Mutations in a minibinder against a Bacillaceae DUF3969 protein

The target was a DUF3969 domain-containing protein from Bacillaceae.

Target sequence: MDQLLLNATSKEELEKILLLNVVGLIEGINENSITIEEAEKVLFSPYIMKLVDSMGISKEVLEVIHLGTELEDVESLIPEKLPESLIEIKEKSINLLEKRKEHKFQDKVIKKY

Starting binder sequence: SEIRALFERIRRNGLTEEAVYAEQMAFIRPMQDVKMAFGESEETRRRAQEGLDRAYRRLAALADRLLAARQ

Modelled complex:
């Protein structure tokens, strides 16, 4: 099977790709179509946080991913507050995408590898 | 879980739902510190675990004080 690459050519493109993935993961969790554990393998892990921090993404985008890593703890400790956490992450992510409206993707993001 | 049972004791013995919620949210930080220490030095991991242990003991002491205050 061929592999696909999500390609970012700038820090701004990387931030938008990350934010779009956050929103998709949050909706998947909200609809019970993906588990928090699966979302951790995709994006919401200490590994990803350290990686993207080393690439110099903005603190605001890093914070949204950090809130994503908290979801497991919220579910474990205060499961009744999980919906509020999901809403917060989604709203923050959309706001950050709105702020980046002017930074258009230059080419196709998904590439065959 | 042990921590959920501890918060239930605290709630039963006099803390408001708002105060219990605040303590629950505050407990997430030391849990996160242990998680974020994964892959770090042994000293960093140990320090994070000690922080979580201290947070747990603080909550247990709070539960004891609330119980004693009801006597």
């Amino acid at each position: 099977m061929d592999q696909l690459l999500l390609n970012a050519t700038s820090k701004e493109e990387l931030e938008k790709i990350l934010l779009l993935n956050v929103v998709g993961l949050i909706e998947g969790i909200n609809e019970n179509s993906i588990t928090i554990e699966e979302a951790e393998k995709v994006l919401f892990s200490p590994y990803i946080m350290k990686l993207v921090d080393s690439m110099g993404i903005s603190k605001e985008v890093l914070e949204v991913i950090h809130l994503g890593t908290e979801l497991e703890d919220v579910e474990s400790l205060i499961p009744e507050k999980l919906p509020e956490s999901l809403i917060e992450i989604k709203e923050k992510s959309i706001n950050l995408l709105e702020k980046r409206k002017e930074h258009k993707f230059q080419d196709k993001v998904i590439k065959k590898y | 879980s042990e921590i959920r049972a501890l918060f239930e004791r605290i709630r039963r013995n006099g803390l408001t739902e708002e105060a219990v919620y605040a303590e629950q949210m505050a407990f997430i930080r030391p849990m996160q510190d242990v998680k974020m220490a994964f892959g770090e030095s042994e000293e960093t991991r140990r320090r994070a675990q000690e922080g979580l242990d201290r947070a747990y003991r603080r909550l247990a002491a709070l539960a004891d004080r609330l119980l004693a205050a009801r006597q």

All structures and effects on binding described here were computed, and none has been tested by experiment.

The first mutant changed the binder's Gln24 to Glu, Met25 to Ile, Phe27 to Trp and Phe38 to Glu. The predicted consequence was weaker binding. On the binder's second helix, Gln24 and Met25 had rested against target Ile78, and Phe27 against target Leu77, while the loop backbone at Phe38 had hydrogen-bonded to target Lys50. The mutant could not be placed reliably, so its contacts were unknown.

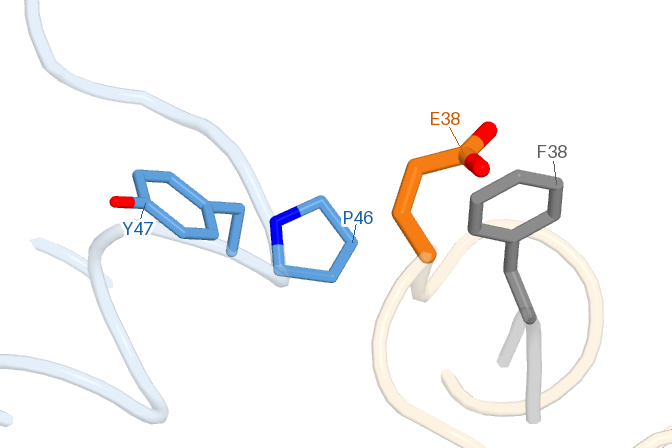
Phe38 to Glu, overlaid on the parent's pose near target Pro46 and Tyr47, with the old side chain gray, the new one orange and target residues blue. In every panel, a dashed line is a polar contact in that particular model; the text goes by what most predictions agree on, which may be fewer bonds.

Once Met25 to Ala, Lys35 to Asn, Met36 to Glu and Glu40 to Asn were made in the binder, the predicted interaction was undermined. Lys35 had formed salt bridges with target Glu72 and Asp73, and binder Glu40 with target Lys50. Met36 had lain against target Pro46, Met49 and Thr69, a largely nonpolar patch that probably suited a carboxylate poorly, although no dependable pose emerged to confirm this.

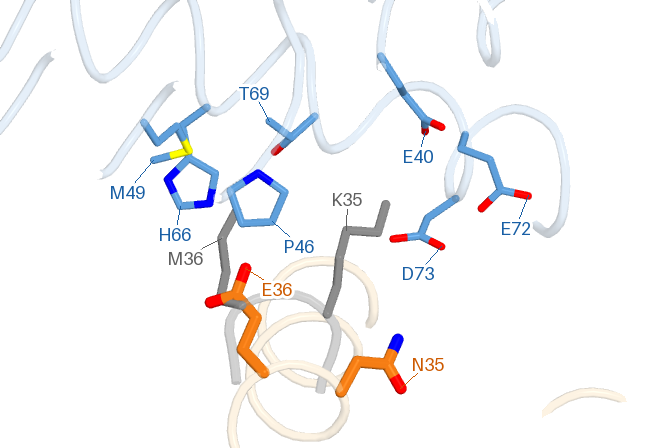
Lys35 to Asn and Met36 to Glu, with target Pro46, Met49, Thr69, Glu72 and Asp73.

Tyr21 to Gln, Ile28 to Asn, Met31 to His and Gln32 to Lys, placed together in the parent sequence, seemed unfavorable to modeled binding. Tyr21 had touched target Ile78 and Lys81, Ile28 target Glu70 and Asp73, and Met31 target Asp73 and Leu77. Making this face of the second helix more polar may have cost it packing, but the mutant's placement was too uncertain to tell.

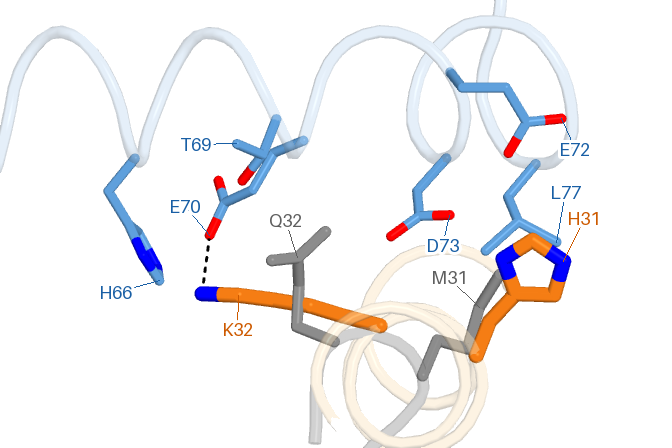
Gln32 to Lys and Met31 to His, with target Thr69, Glu70, Asp73 and Leu77.

When Met31 to Phe, Gln32 to Met, Lys35 to Tyr and Met36 to Arg were introduced into the binder, binding was predicted to weaken. Gln32 had hydrogen-bonded to target Thr69 and Asp73, which methionine could not do in the same way, and arginine brought a charge to the position facing target Pro46 and Met49. No convincing complex was obtained, and the four effects could not be separated.

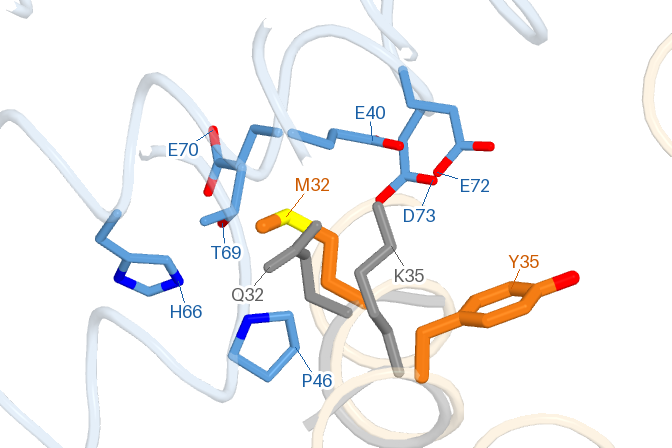
Lys35 to Tyr and Gln32 to Met, overlaid on the parent's pose near target Pro46, Thr69, Glu72 and Asp73.

With Gln24 to Ala, Met25 to Phe, Gln32 to Arg and Ala61 to Glu, the binder's computed grip was looser than before. The first two mutations altered residues beside target Ile78, whereas Ala61, on the third helix, had made no lasting contact. Arginine may have been too long for the space by target Thr69, though there was no trustworthy pose to check.

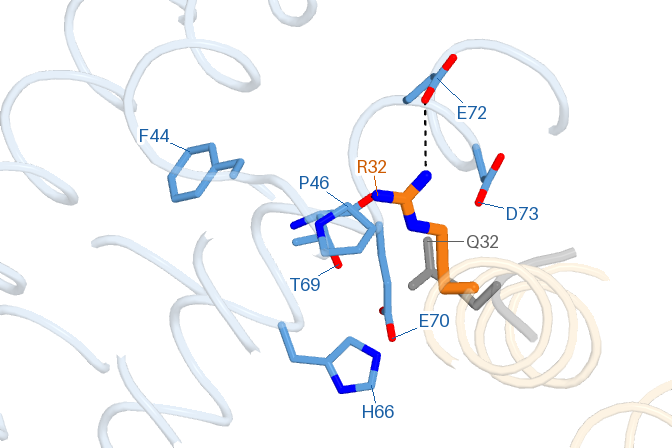
Gln32 to Arg, with target His66, Thr69, Glu70 and Asp73.

Under Tyr21 to Glu, Met25 to Arg and Met36 to Ile in the binder, the modeled interface became weaker. Both Tyr21 and Met25 had leaned on target Ile78 and were now charged, while the side chain facing target Pro46 and Met49 became branched. The mutant found no clear position, leaving the cause open, and the starting design remained the parent sequence.

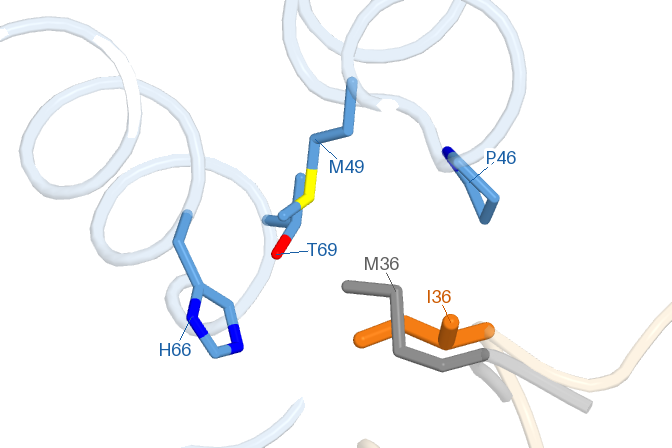
Met36 to Ile, with target Pro46, Met49, His66 and Thr69.

The next mutant changed the binder's Arg11 to Ser, Gln32 to Ser and Phe38 to Glu. The predicted consequence was much stronger binding, and it became the parent sequence. Ser32 gave up glutamine's hydrogen bonds to target Thr69 and Asp73, bonded to target His66 instead and stayed against target Glu70. Neither Ser11 nor Glu38 held a steady contact. Elsewhere, binder Ile28 reached target Val74 and binder Met25 reached target Lys81, while binder Ile3 and Phe27 left target Leu77. A smaller residue at position 32 may have let the helix settle differently, but that mutation was never tested alone.

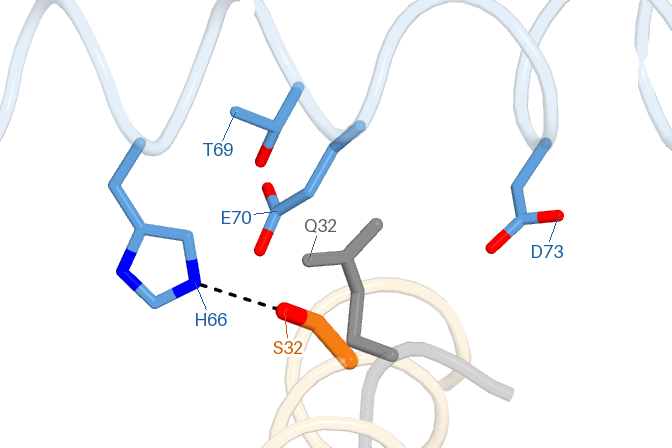
Gln32 to Ser, with target His66, Thr69, Glu70 and Asp73.

Once Met25 to Arg, Phe27 to Leu, Met36 to Ile and Leu52 to Arg were made in the binder, the predicted interaction was strengthened, and all four were carried forward. Arg25 traded packing on target Ile78 and Lys81 for a salt bridge to target Glu88. Ile36 kept target Pro46 and Met49, adding contact with His66 and a backbone hydrogen bond to Lys50. Leu27 and Arg52 stayed off the target. Binder Ser32 switched to target Thr69, and binder Asp33 bonded to target His66. Arg25 and Ile36 had both appeared in a losing mutant, so their value probably depended on the surrounding sequence.

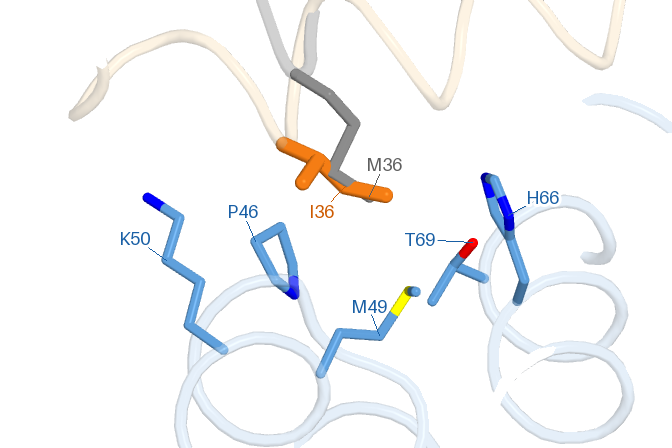
Met36 to Ile, with target Pro46, Met49, Lys50 and His66.

Thr16 to Asn, Tyr21 to Gln and Lys35 to Arg, placed in this parent sequence, seemed unfavorable to modeled binding. Gln21 only grazed target Lys81, where tyrosine had packed. Arg35 kept the salt bridge to target Asp73 and bonded to the backbone of target Thr69, but lost target Glu72. Binder position 16 made no contact either way. The loss of binder Arg25's bridge to target Glu88, and of binder Ile28's contact with target Val74, may also have contributed.

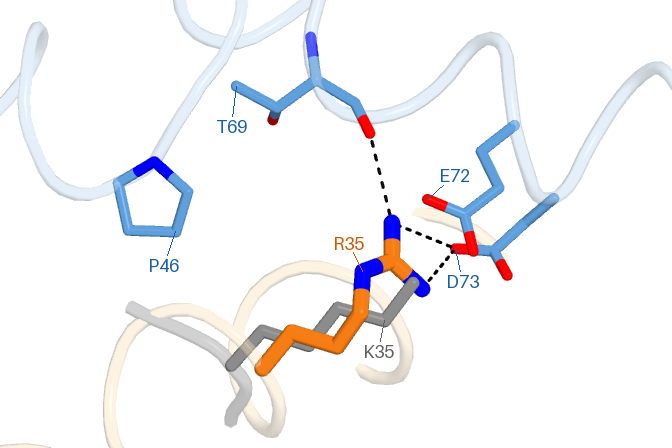
Lys35 to Arg, with target Thr69, Glu72 and Asp73.

When Arg4 to Lys, Ile28 to His and Lys35 to Thr were introduced into the binder, binding was predicted to weaken sharply, with no reliable pose. Arg4 had engaged target Ser76 and Leu77, and Lys35 the target's Glu72 and Asp73. Ile28 had nestled among target Glu70, Asp73, Val74 and Ile78, where a flat, polar ring was plausibly a poor substitute for a branched hydrocarbon.

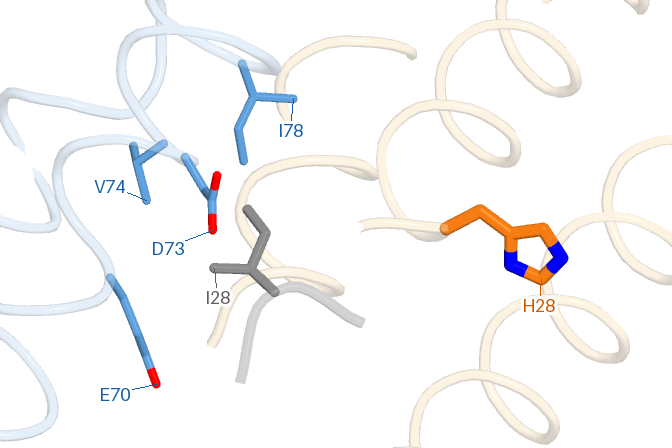
Ile28 to His, overlaid on the parent's pose near target Glu70, Asp73, Val74 and Ile78.

With Arg29 to Trp, Lys35 to Tyr, Ile36 to Asp and Glu40 to Tyr, the binder's computed grip was far looser than before. Arg29 had lain along target His66 and paired with target Glu63 and Glu70. The mutations removed its charge and those of two other salt-bridging residues, and put an acid at the position facing target Pro46 and Met49. Without a credible complex, the loss could not be apportioned.

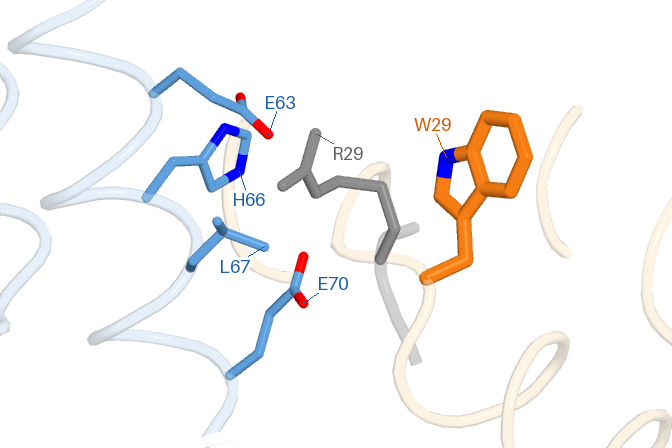
Arg29 to Trp, overlaid on the parent's pose near target Glu63, His66, Leu67 and Glu70.

Under Phe7 to Leu, Ile28 to Phe and Asp33 to Leu in the binder, the modeled interface became much weaker, and its geometry was unresolved. Phe7, on the first helix, had covered target Leu77 and Ile78, and leucine offered less surface. Phenylalanine may have crowded the site by target Val74, and Leu33 could not reproduce aspartate's hydrogen bond to target His66.

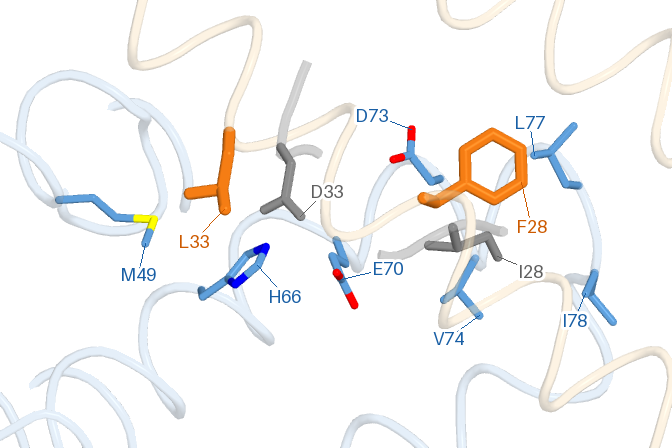
Ile28 to Phe and Asp33 to Leu, with target His66, Glu70, Val74 and Ile78.

Another mutant changed the binder's Phe7 to Tyr, Thr16 to Asp and Arg29 to Lys. The predicted consequence was greatly weakened binding, again without a settled pose. Tyrosine added a hydroxyl to the ring facing target Leu77 and Ile78, and Thr16 had sat in a loop without target contacts. Lysine kept the charge at position 29, so arginine's broad guanidinium group may have been needed to span target Glu63 and Glu70.

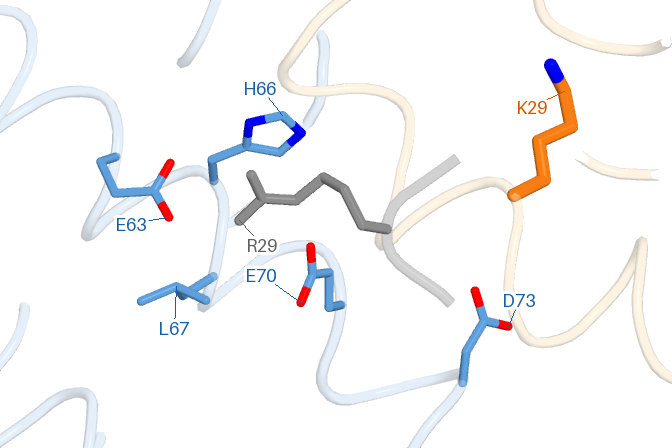
Arg29 to Lys, overlaid on the parent's pose near target Glu63, His66 and Glu70.

Once Phe7 to Asp, Arg29 to Leu and Ile36 to Leu were made in the binder, the predicted interaction was severely undermined. No new contacts could be assigned. Aspartate was probably a poor partner for the nonpolar target Leu77 and Ile78, and Leu29 could not form salt bridges with target Glu63 and Glu70. The chemically milder mutation at position 36 could not be judged in that company.

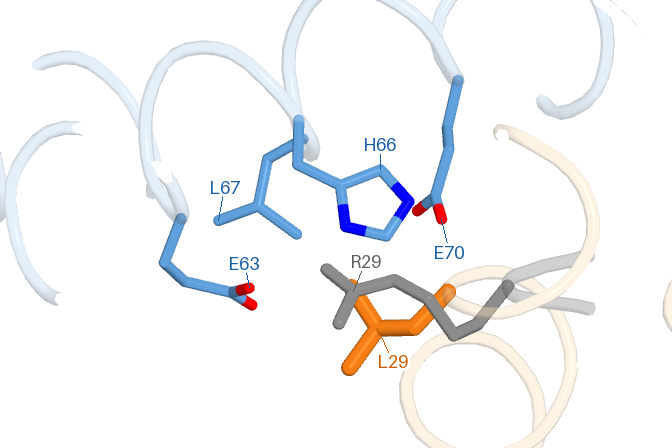
Arg29 to Leu, with target Glu63, His66, Leu67 and Glu70.

Gln24 to Leu, Ile28 to Met, Asp33 to Asn and Ile36 to Ser, placed in the parent sequence, seemed highly unfavorable to modeled binding. Gln24 had touched target Ile78, and Asp33 had bonded to target His66. Replacing both isoleucines, one with a flexible chain and one with a small polar group, may have loosened the packing around target Val74 and Met49, although the mutant's own pose was uncertain.

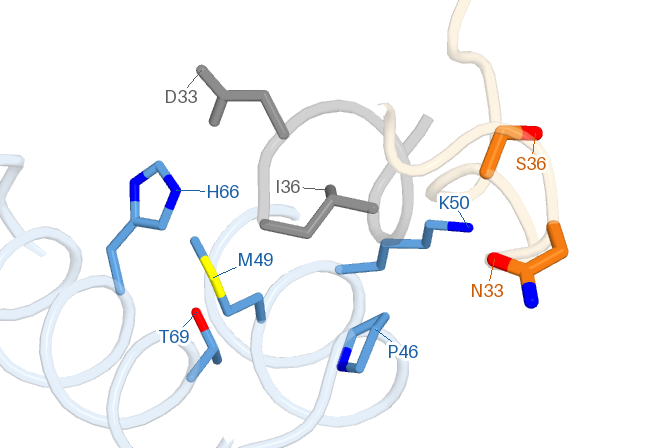
Ile36 to Ser and Asp33 to Asn, overlaid on the parent's pose near target Pro46, Met49, Lys50 and His66.

When Arg4 to Lys, Tyr21 to Glu and Pro30 to Ala were introduced into the binder, binding was predicted to improve, and this mutant became the parent sequence. Glu21 stayed against target Lys81 and added a salt bridge to it, despite the like charge of target Glu84 nearby. Lys4 kept target Leu77 but lost the hydrogen bond to target Ser76. Binder Arg25 moved from target Glu88 to Ser85, and binder Gln24 left target Ile78. Ala30 made no contact, but removing a proline may have steadied the second helix. Either that or the new salt bridge could have explained the gain.

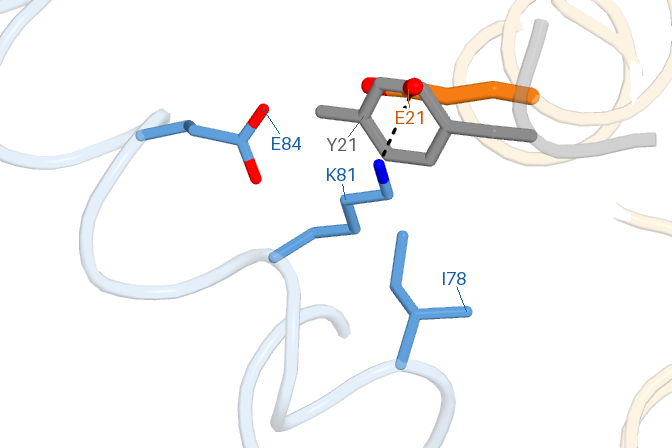
Tyr21 to Glu, with target Ile78, Lys81 and Glu84.

With Phe7 to Tyr, Lys35 to Leu and Glu40 to Met, the binder's computed grip was about as tight as before, and the parent sequence was retained. Tyr7 covered target Leu77 and Ile78 as phenylalanine had. Leu35 gave up the bridges to target Glu72 and Asp73 and only brushed target Pro46, while Met40 touched target Lys50 without a charge pair. These salt bridges thus appeared dispensable here, and the tolerance of Tyr7 cast more suspicion on Lys29 in the earlier mutant containing both.

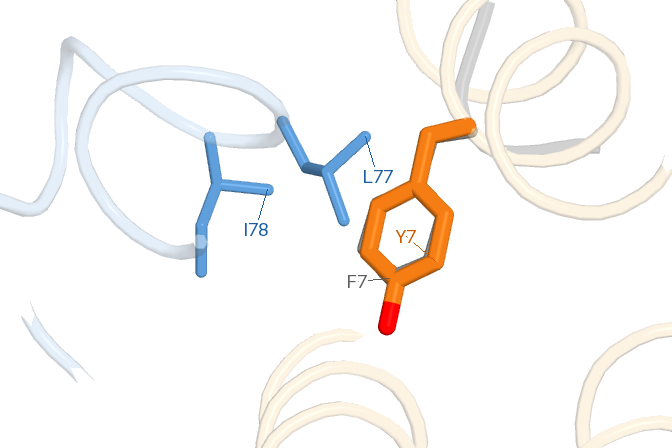
Phe7 to Tyr, with target Leu77 and Ile78.

Under Lys4 to Arg, Ile36 to Phe and Asp64 to Glu in the binder, the modeled interface became weaker. Arg4 recovered its hydrogen bond to target Ser76, and Glu64 stayed off the target. Phe36 kept target Pro46 and Met49 and exchanged packing on Lys50 for His66 and Thr69, while binder Met31 lost target Asp73. The larger ring may have displaced the helix, but the contacts did not clearly explain the result.

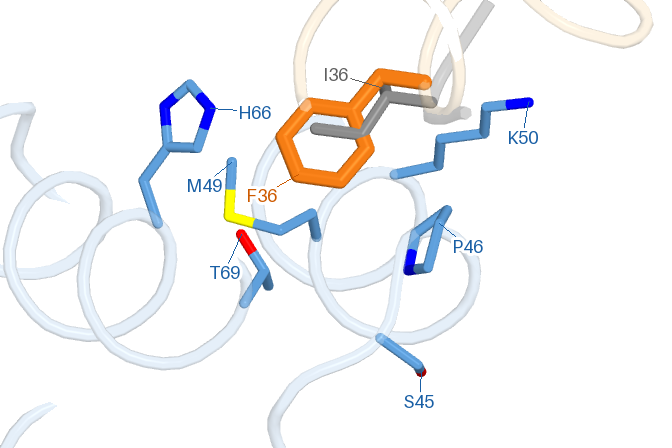
Ile36 to Phe, with target Pro46, Met49, Lys50, His66 and Thr69.

A further mutant changed the binder's Arg25 to His, Ser32 to Thr and Asp33 to Arg. The predicted consequence was much weaker binding. His25 and Arg33 scarcely reached target Ser85 and His66, respectively, where their predecessors had made hydrogen bonds. Thr32 pressed against target His66, Thr69 and Glu70 without serine's bond to Thr69, and binder Met31 again lost target Asp73. The missing hydrogen bonds and the extra bulk at position 32 were both plausible causes.

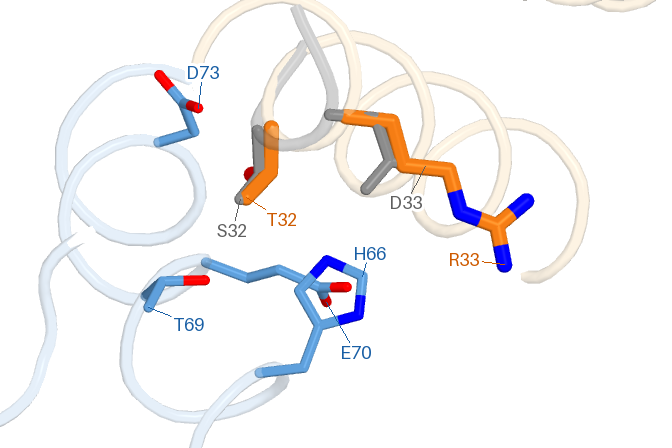
Ser32 to Thr and Asp33 to Arg, with target His66, Thr69, Glu70 and Asp73.

The best design overall was the mutant that added Lys4, Glu21 and Ala30 to the previously retained Ser11, Arg25, Leu27, Ser32, Ile36, Glu38 and Arg52. It was predicted to bind far better than the starting design, and its interface was modeled with confidence.

Final binder sequence: SEIKALFERISRNGLTEEAVEAEQRALIRAMSDVKIAEGESEETRRRAQEGRDRAYRRLAALADRLLAARQ

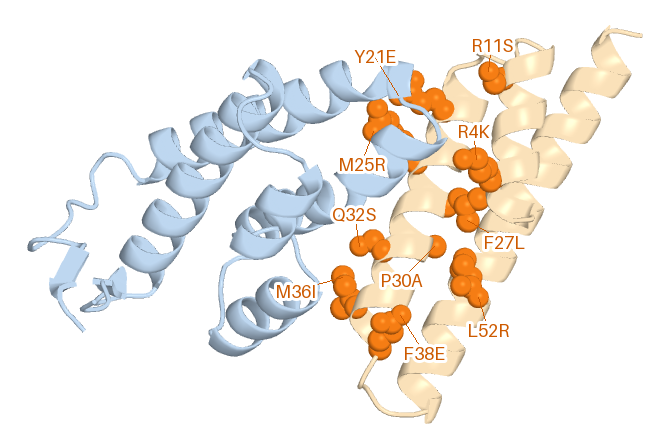
The whole final complex, with the target pale blue, the binder pale orange and side chains that differ from the start as orange spheres.

The predictions favored an interface carried by the binder's second helix, although every mutation came in a group and each preference was therefore an inference. For packing, they favored Ile28 against target Val74 and Ile78, Met31 against target Asp73 and Leu77, a medium-sized nonpolar residue such as Ile36 against target Pro46 and Met49, and an aromatic ring at position 7 over target Leu77 and Ile78. For polar contacts, they favored Arg29 between target Glu63 and Glu70, a small Ser32 by target Thr69, Asp33 by target His66, Glu21 by target Lys81 and Arg25 by target Ser85, with alanine in place of proline at position 30. The charges at binder positions 35 and 40 appeared negotiable. The changes to avoid, as far as the predictions showed, were replacing Ile28, Arg29 or Asp33, even conservatively, enlarging Ser32, removing the ring at position 7, and putting a polar, charged or aromatic side chain at position 36.